# Side-chain changes in a minibinder against an Rrf2 family regulator

Target, an Rrf2 family transcriptional regulator from Alphaproteobacteria: MLSQRARYAIRAMFNVAPRAEPVSAARIAAEEAIPRKFLEAILADLKKAGLVESSRGALGGYRLARPGDEISFADVLRVVDGPLALAPCASRTAYRQCDDCRDVETCETRRTLLAVRDATAAILEGRHFGPSGDERPAACAMPPQDARVDS

Starting binder, 71 residues: GKSPSSSIIKAALKEALQITFDILDLILERNGKKPFSKKEKEEIFASFSSGDPTEAVAALNKMFEEILKKN

Predicted complex (target, then binder):
């Protein structure tokens, strides 16, 4: 089950990602029904990790720091819930119960738990905050390369 | 064998499926579509918990792709 913090972070990213201009934390909180204090902490973590960036001023706010098709759901979960966000709780329990792989059954259990984690991660790594039909929109790509003459 | 490790693997699969459903629900909601019902989630979990956990998660990913393609 996703943490409430992870759910708020994904909603915030859904709000920020399609915008051409930065959006204020106040507007994100209102549109997504996220408590302001939670949102501000989440945005600070996302900024520290390089997933969003902020700007000052009357037109300031938050925007993606990288193209949305380069930011996966898994990236966001790892930022807000830590490096083990995709590890099931059972994986942590099995790790603590298995000091070493002294028998085949214990090693097979650990291998199976890692396979479940990896398959779950693959689902989350395959989902991004960018457009699915147009992988690199003009804002994220550089189709007019001014360094090139006539090509 | 039937050991605590089998119980731990099923718990890990259940948590992985819950995370996957939570993500699907968020995507469906964003697209203006209804989330999975409790009954649908229970039926899918029951279908996956009787098999190989790794194959179950791979099948869930395939189902996820098909649902998103239709929606």
């Amino acid at each position: 089950m996703l943490s409430q913090r992870a759910r708020y972070a994904i909603r915030a990213m859904f709000n920020v990602a399609p915008r051409a201009e930065p959006v204020s934390a106040a507007r994100i909180a209102a549109e997504e029904a996220i408590p302001r204090k939670f949102l501000e902490a989440i945005l600070a973590d996302l900024k520290k990790a390089g997933l969003v960036e902020s700007s000052r001023g009357a037109l300031g706010g938050y925007r993606l720091a990288r193209p949305g098709d380069e930011i996966s759901f898994a990236d966001v979960l790892r930022v807000v819930d830590g490096p083990l966000a995709l590890a099931p709780c059972a994986s942590r329990t099995a790790y603590r119960q298995c000091d070493d792989c002294r028998d085949v059954e214990t090693c097979e259990t650990r291998r199976t738990l890692l396979a479940v984690r990896d398959a779950t991660a693959a689902i989350l790594e395959g989902r991004h905050f960018g457009p699915s039909g147009d992988e690199r929109p003009a804002a994220c790509a550089m189709p007019p390369q001014d360094a090139r003459v006539d090509s | 064998g039937k050991s605590p490790s089998s119980s731990i693997i099923k718990a890990a699969l259940k948590e992985a499926l819950q995370i996957t459903f939570d993500i699907l629900d968020l995507i469906l909601e964003r697209n203006g579509k209804k989330p999975f019902s409790k009954k649908e989630k229970e039926e899918i979990f029951a279908s996956f918990s009787s098999g190989d956990p790794t194959e179950a998660v791979a099948a869930l990913n395939k189902m996820f792709e098909e649902i998103l393609k239709k929606n």

The site on the target is largely helical. It includes the N-terminal stretch from Met1 to Asn15, Glu32, Phe73, Leu77, a loop around Pro88, and the segment from Glu105 to Arg127. The binder meets it with helices 1 and 3.

All structures and binding outcomes here are computed, and none comes from an experiment. Each candidate is made from, and compared with, the best design so far, called the parent.

## 1. R30H

Per the model, binding after R30H moves neither up nor down. In helix 1, binder Arg30 lies against target Phe14 and forms a salt bridge with target Glu32. Histidine keeps only the Phe14 contact, which suggests that the charge pair is dispensable here. The parent is retained.

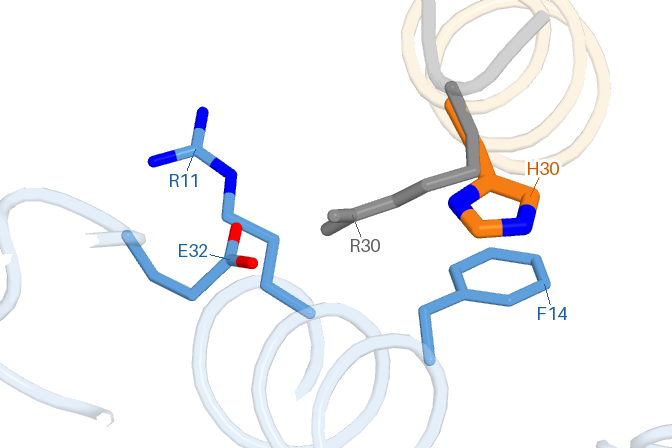
R30H beside target Arg11, Phe14 and Glu32, with the old side chain gray, the new one orange and target residues blue. Here and below, any dashes link polar atoms that lie close in one sampled model; some don't hold up in repeat predictions, and the text doesn't count them.

## 2. I27F+E65W

Introduced into this binder, I27F+E65W is a predicted setback. Binder Ile27 rests on target Phe73, whereas the larger phenylalanine meets target Phe14 instead. Binder position 65, in helix 3, makes no lasting contact before or after. Leaving Phe73 may be costly, but the two changes cannot be separated. Neither is kept.

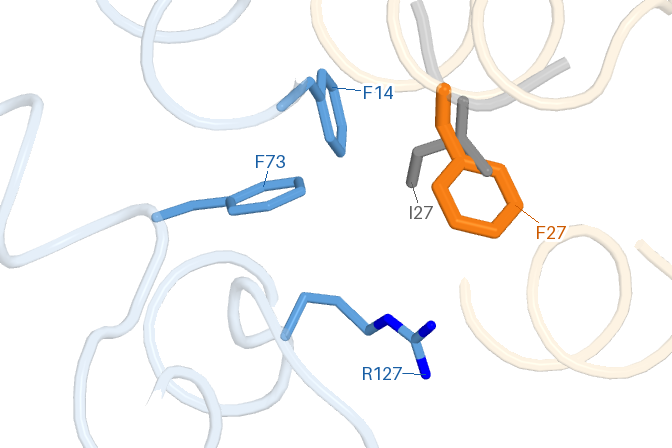
I27F with target Phe14, Phe73 and Arg127.

## 3. L68I

The computed consequence of L68I is preserved binding. Leucine and isoleucine at this helix 3 position both lie against target Arg127, so the branching of the side chain seems to matter little. The parent stands.

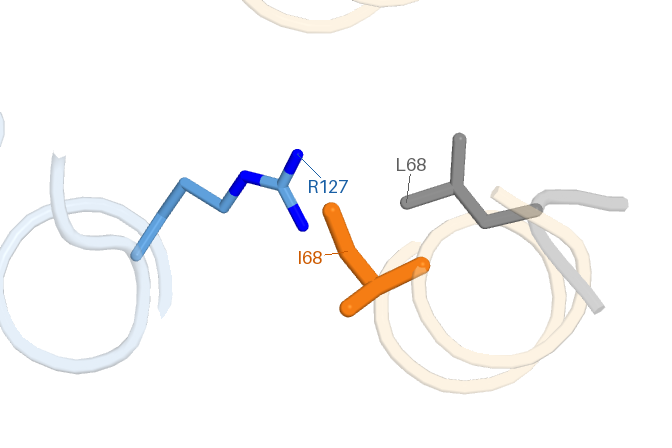
L68I next to target Arg127.

## 4. I19P

I19P likely makes the binder tighter than the parent, by prediction. Binder Ile19 packs against target Met1, while proline only grazes target Met1 and Leu2. The binder shifts: its Ile23 gains target Ile10 and Leu77 and its Ala12 reaches target Leu113, although Ile8, Ile9 and Glu15 each give up a contact. Proline tends to bend a helix, so the benefit may come from reseating helix 1. This candidate becomes the parent.

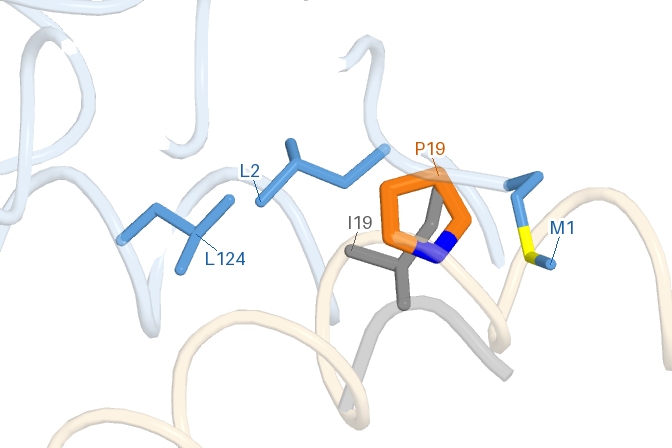
I19P with target Met1, Leu2 and Leu124.

## 5. A16S+E65D

If the binder undergoes A16S+E65D, its complex is predicted to form more readily. Binder Ala16 brushes target Val116 and Thr120, and serine instead brushes target Arg117. In this parent, binder Glu65 has a salt bridge to target Arg127, which the shorter aspartate preserves. These contacts do not explain the gain, and neither change can be credited alone. Both are carried forward.

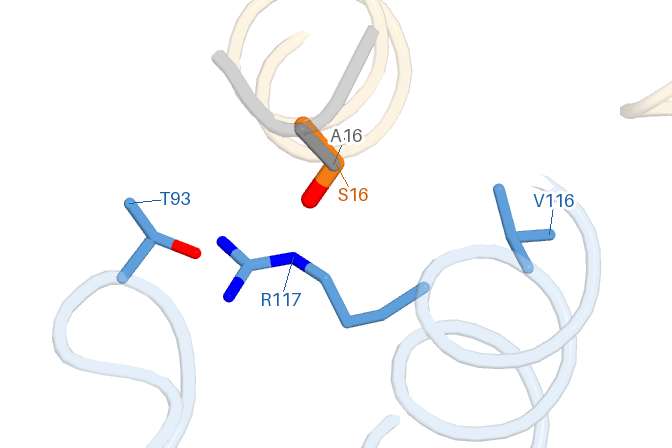
A16S with target Thr93, Val116 and Arg117.

## 6. I8M

For the I8M variant, we would expect binding on par with the parent's. Neither side chain, early in helix 1, holds a contact with the target, which probably explains the indifference. Ile8 stays.

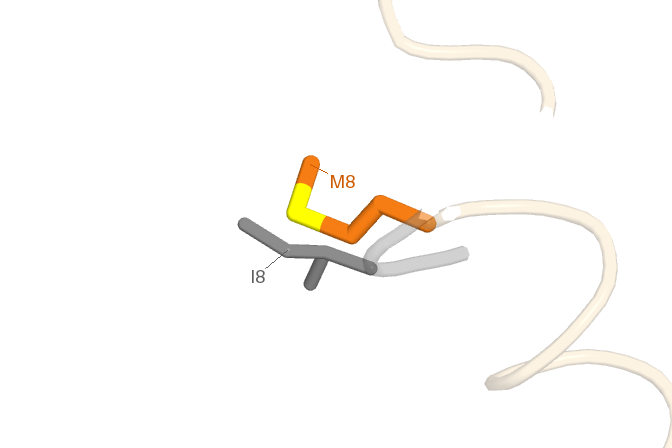
I8M, with no target residue close enough to draw.

## 7. I27W+E29N

Per the model, binding after I27W+E29N moves sharply downward. Binder Ile27 now sits against target Phe14 and Phe73, and tryptophan keeps both while adding target Arg127. Binder position 29 stays clear of the target. The indole may be too bulky despite its extra reach, though asparagine, a weak helix former, could also contribute. The pair is dropped.

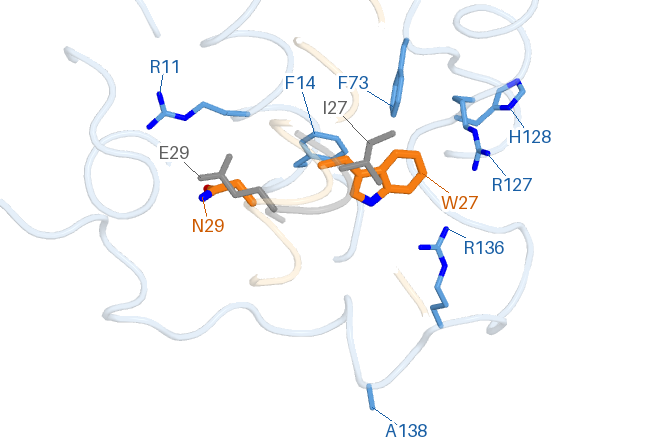
I27W+E29N with nearby target residues, including Arg11, Phe14, Phe73 and Arg127.

## 8. F48N

F48N is a setback for modelled binding. From helix 2, binder Phe48 covers target Val116 and Thr120, and the small, polar asparagine reaches neither. Contacts along helix 1 also rearrange, with binder Ile23 losing target Ile10 and Leu77. The ring may both bury target surface and brace the binder. Phe48 is retained.

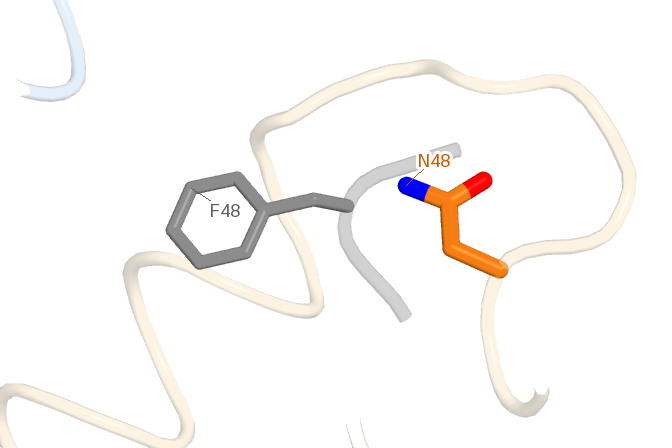
F48N, with the old binder laid onto the new pose and no target residue near enough to draw.

## 9. S5T

The predicted consequence of S5T is unchanged binding. Binder Ser5 only skims target Glu105, and threonine has no persistent partner, so little appears to be at stake at this end of helix 1. The parent stands.

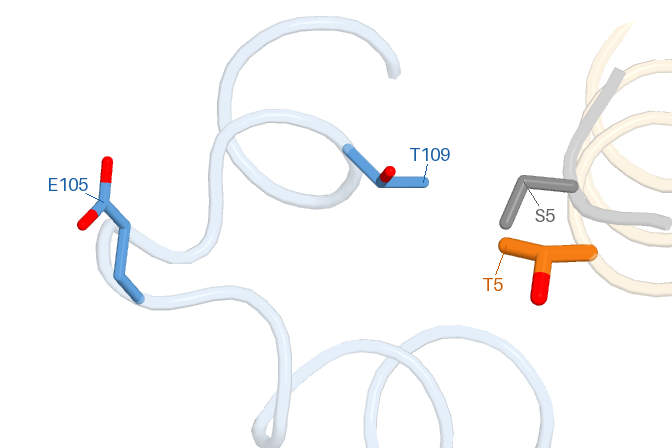
S5T near target Glu105 and Thr109.

## 10. D22I

D22I likely makes the binder much looser, according to the model. Binder Asp22 hydrogen-bonds to the backbone of target Leu2 and forms a salt bridge with target Arg7. Isoleucine touches both residues but can make neither polar interaction. The pose shifts, and binder Ile23 loses target Leu2 and Leu77. The carboxylate appears to anchor helix 1, and Asp22 stays.

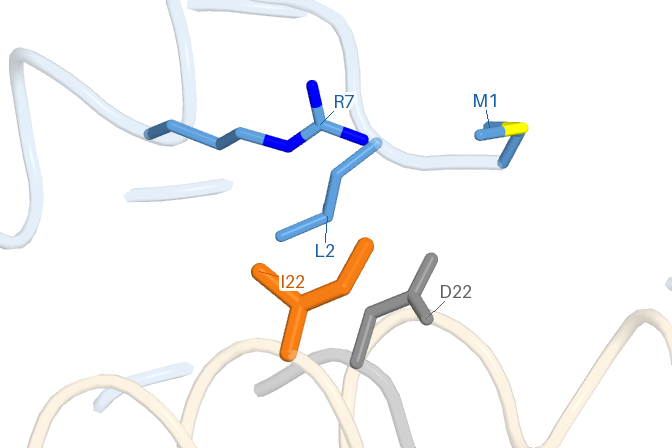
D22I with target Met1, Leu2 and Arg7.

## 11. I8M+P19I

If the binder undergoes I8M+P19I, its complex is expected to form less readily. Binder Met8 grazes target Ala90 and Leu113, and Ile19 regains its packing on target Met1. However, the binder moves and its Ile23 loses target Leu77. Since I8M alone is neutral in this parent, removing the proline is the likelier cause. Neither change is kept.

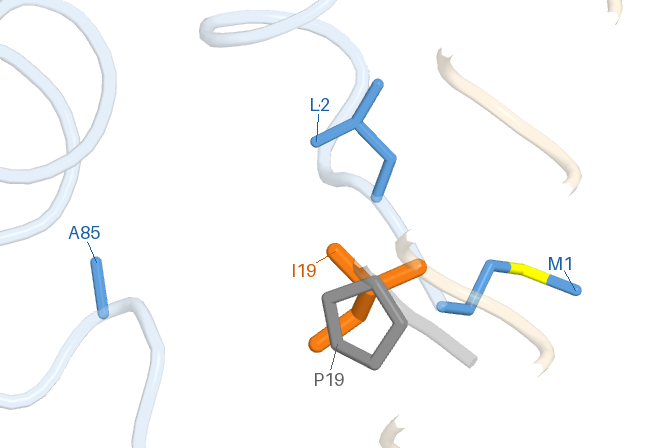
P19I with target Met1, Leu2 and Ala85.

## 12. I27D

For the I27D variant, we would expect far weaker binding than the parent's. Aspartate still touches target Phe14 and Phe73, but it sets a charge against aromatic rings, probably shedding water with little in return. Together with the phenylalanine and tryptophan candidates, this suggests that binder position 27 suits a medium-sized aliphatic side chain. Ile27 remains.

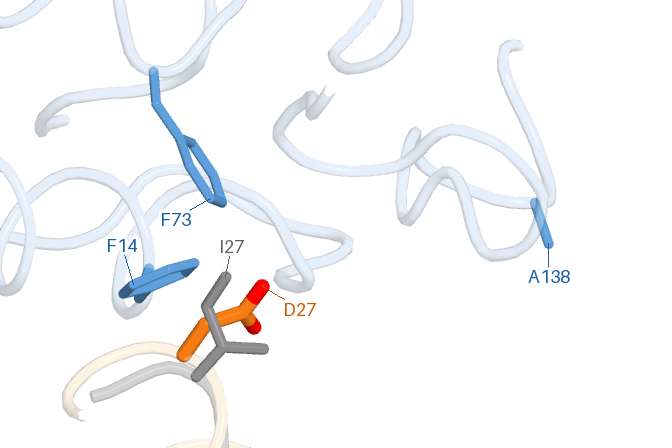
I27D with target Phe14, Phe73 and Ala138.

## 13. A12M+P19I+I23V

Per the model, binding after A12M+P19I+I23V moves upward. Binder Ala12 touches only target Leu113, whereas methionine also reaches target Pro88 and Ala90. Binder Ile19 again packs against target Met1. In the shifted pose, binder Val23 keeps all of isoleucine's target partners: Leu2, Ile10, Phe73, Leu77 and Leu124.

The smaller valine may let helix 1 settle into this hydrophobic pocket without a proline, while methionine adds buried surface. No candidate isolates either effect. All three changes pass into the new parent.

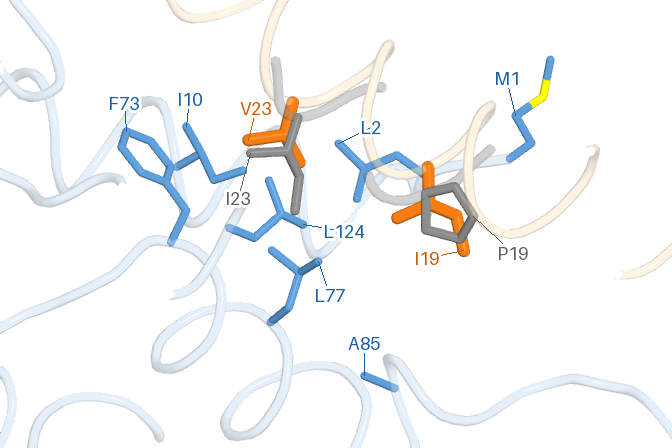
I23V and P19I with nearby target residues, including Met1, Leu2, Ile10, Phe73, Leu77 and Leu124.

## 14. M12A+V23I+N61A

Introduced into this binder, M12A+V23I+N61A is a large predicted setback. Binder Ala12 keeps target Pro88 but loses Ala90 and Leu113. Binder Ile23, although larger than valine, loses target Ile10 and Leu77 as the pose shifts. In helix 3, Ala61 trades asparagine's hydrogen bond to target Arg127 for contact with target Ile123, from which binder Thr20, Leu24 and Val57 withdraw. Any of these losses could contribute, and the parent is retained.

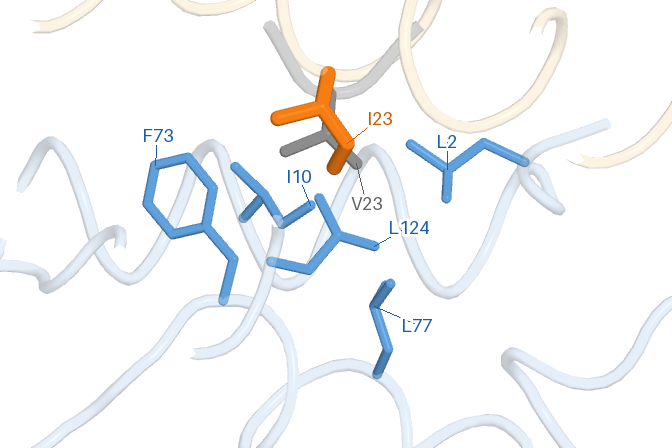
V23I with target Leu2, Ile10, Phe73, Leu77 and Leu124.

## 15. K10Q

The modelled consequence of K10Q is preserved binding. Neither lysine nor glutamine at this helix 1 position engages the target, so the charge seems unimportant. Lys10 stays in the binder.

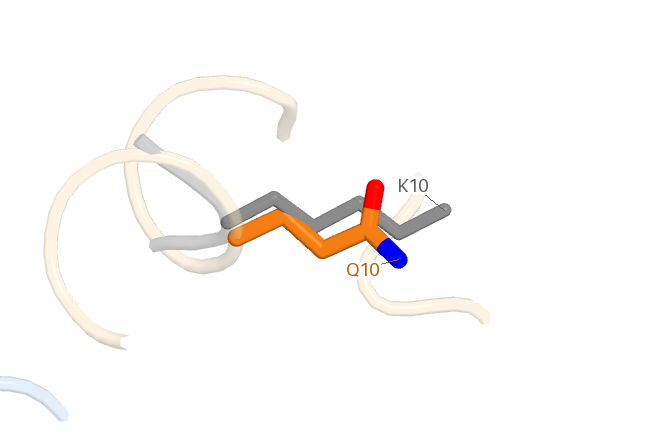
K10Q, with no target residue within drawing distance.

## 16. R30A

R30A likely gives a looser binder than the parent, by prediction. Alanine still touches target Phe14 but loses the salt bridge to target Glu32. Histidine also lacks that bridge and is tolerated in an earlier parent, so the cost may lie in how little of Phe14 a methyl group can cover. Binder Arg30 is kept.

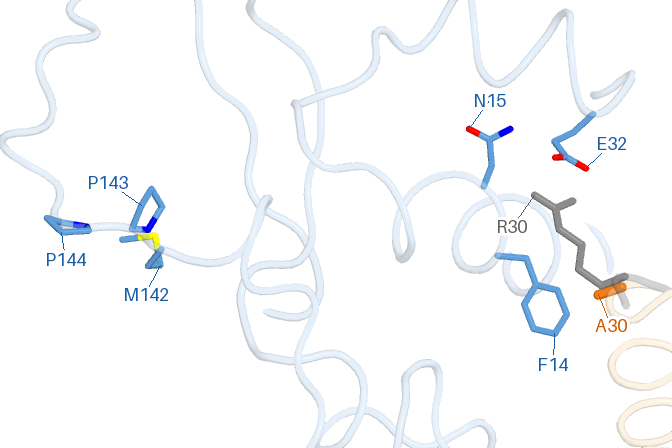
R30A with nearby target residues, including Phe14, Asn15 and Glu32.

## 17. I8M+L68I

If the binder undergoes I8M+L68I, its complex is predicted to form about as readily. In this pose neither binder position holds a contact with the target, before or after, and the result agrees with the earlier single changes. The parent stands.

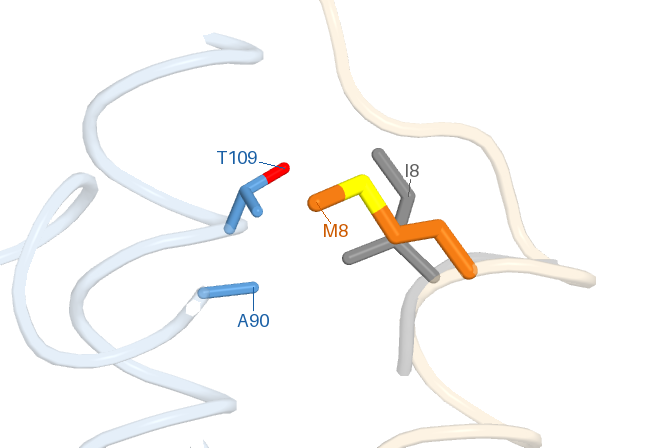
I8M near target Ala90 and Thr109.

## 18. L26I

For the L26I variant, we would expect much weaker binding than the parent's. Both side chains lie against target Arg7 and Ile10, but binder Val23 loses target Ile10 and Leu77, and binder Leu24 loses target Ile123. Isoleucine branches next to the backbone, which may push this part of helix 1 out of its seat. Leu26 is retained.

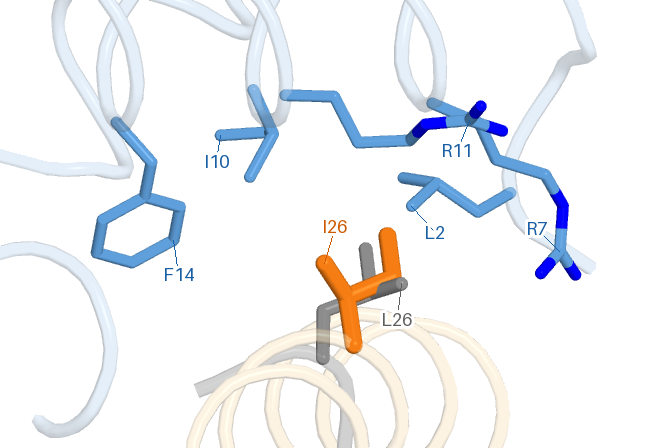
L26I with target Leu2, Arg7, Ile10, Arg11 and Phe14.

## The final design

The best design overall is candidate 13: GKSPSSSIIKAMLKESLQITFDVLDLILERNGKKPFSKKEKEEIFASFSSGDPTEAVAALNKMFDEILKKN

It differs from the start by A12M+A16S+I23V+E65D, position 19 having returned to isoleucine. It is predicted to bind far better than the starting binder, and its interface is modelled with confidence.

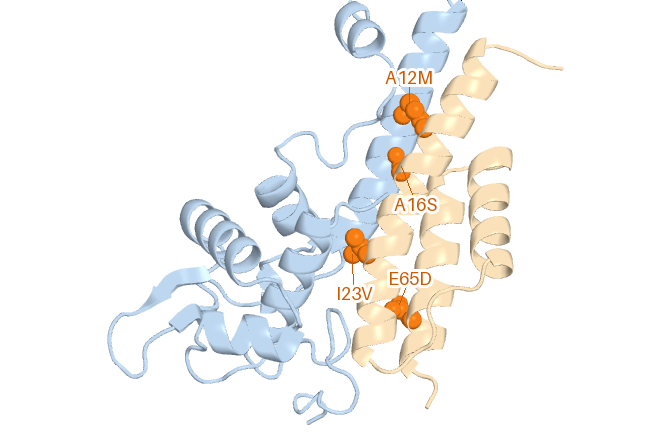
The whole final complex, with the target pale blue, the binder pale orange and the side chains that differ from the start as orange spheres.

## What the predictions favor

Helix 1 carries most of the interface. The predictions favor aspartate at binder position 22, paired with target Arg7 and the Leu2 backbone, leucine at 26 against target Ile10, and isoleucine at 27 against target Phe73. Position 30 suits a side chain large enough to cover target Phe14, such as arginine or histidine.

Binder position 23 needs an aliphatic side chain seated deeply enough to reach target Ile10 and Leu77, contacts that several weaker candidates lose. Isoleucine achieves this alongside Pro19, and valine does so alongside Ile19 and Met12, which spans target Pro88, Ala90 and Leu113. In helix 3, binder Asn61 and Asp65 offer polar partners to target Arg127, although their separate value is untested. Binder positions 5, 8, 10 and 68 tolerate the mild changes tried.

The predictions disfavor a hydrophobic replacement for binder Asp22, β-branching at 26, a negative charge and probably aromatic bulk at 27, alanine at 30, and a small polar residue in place of Phe48.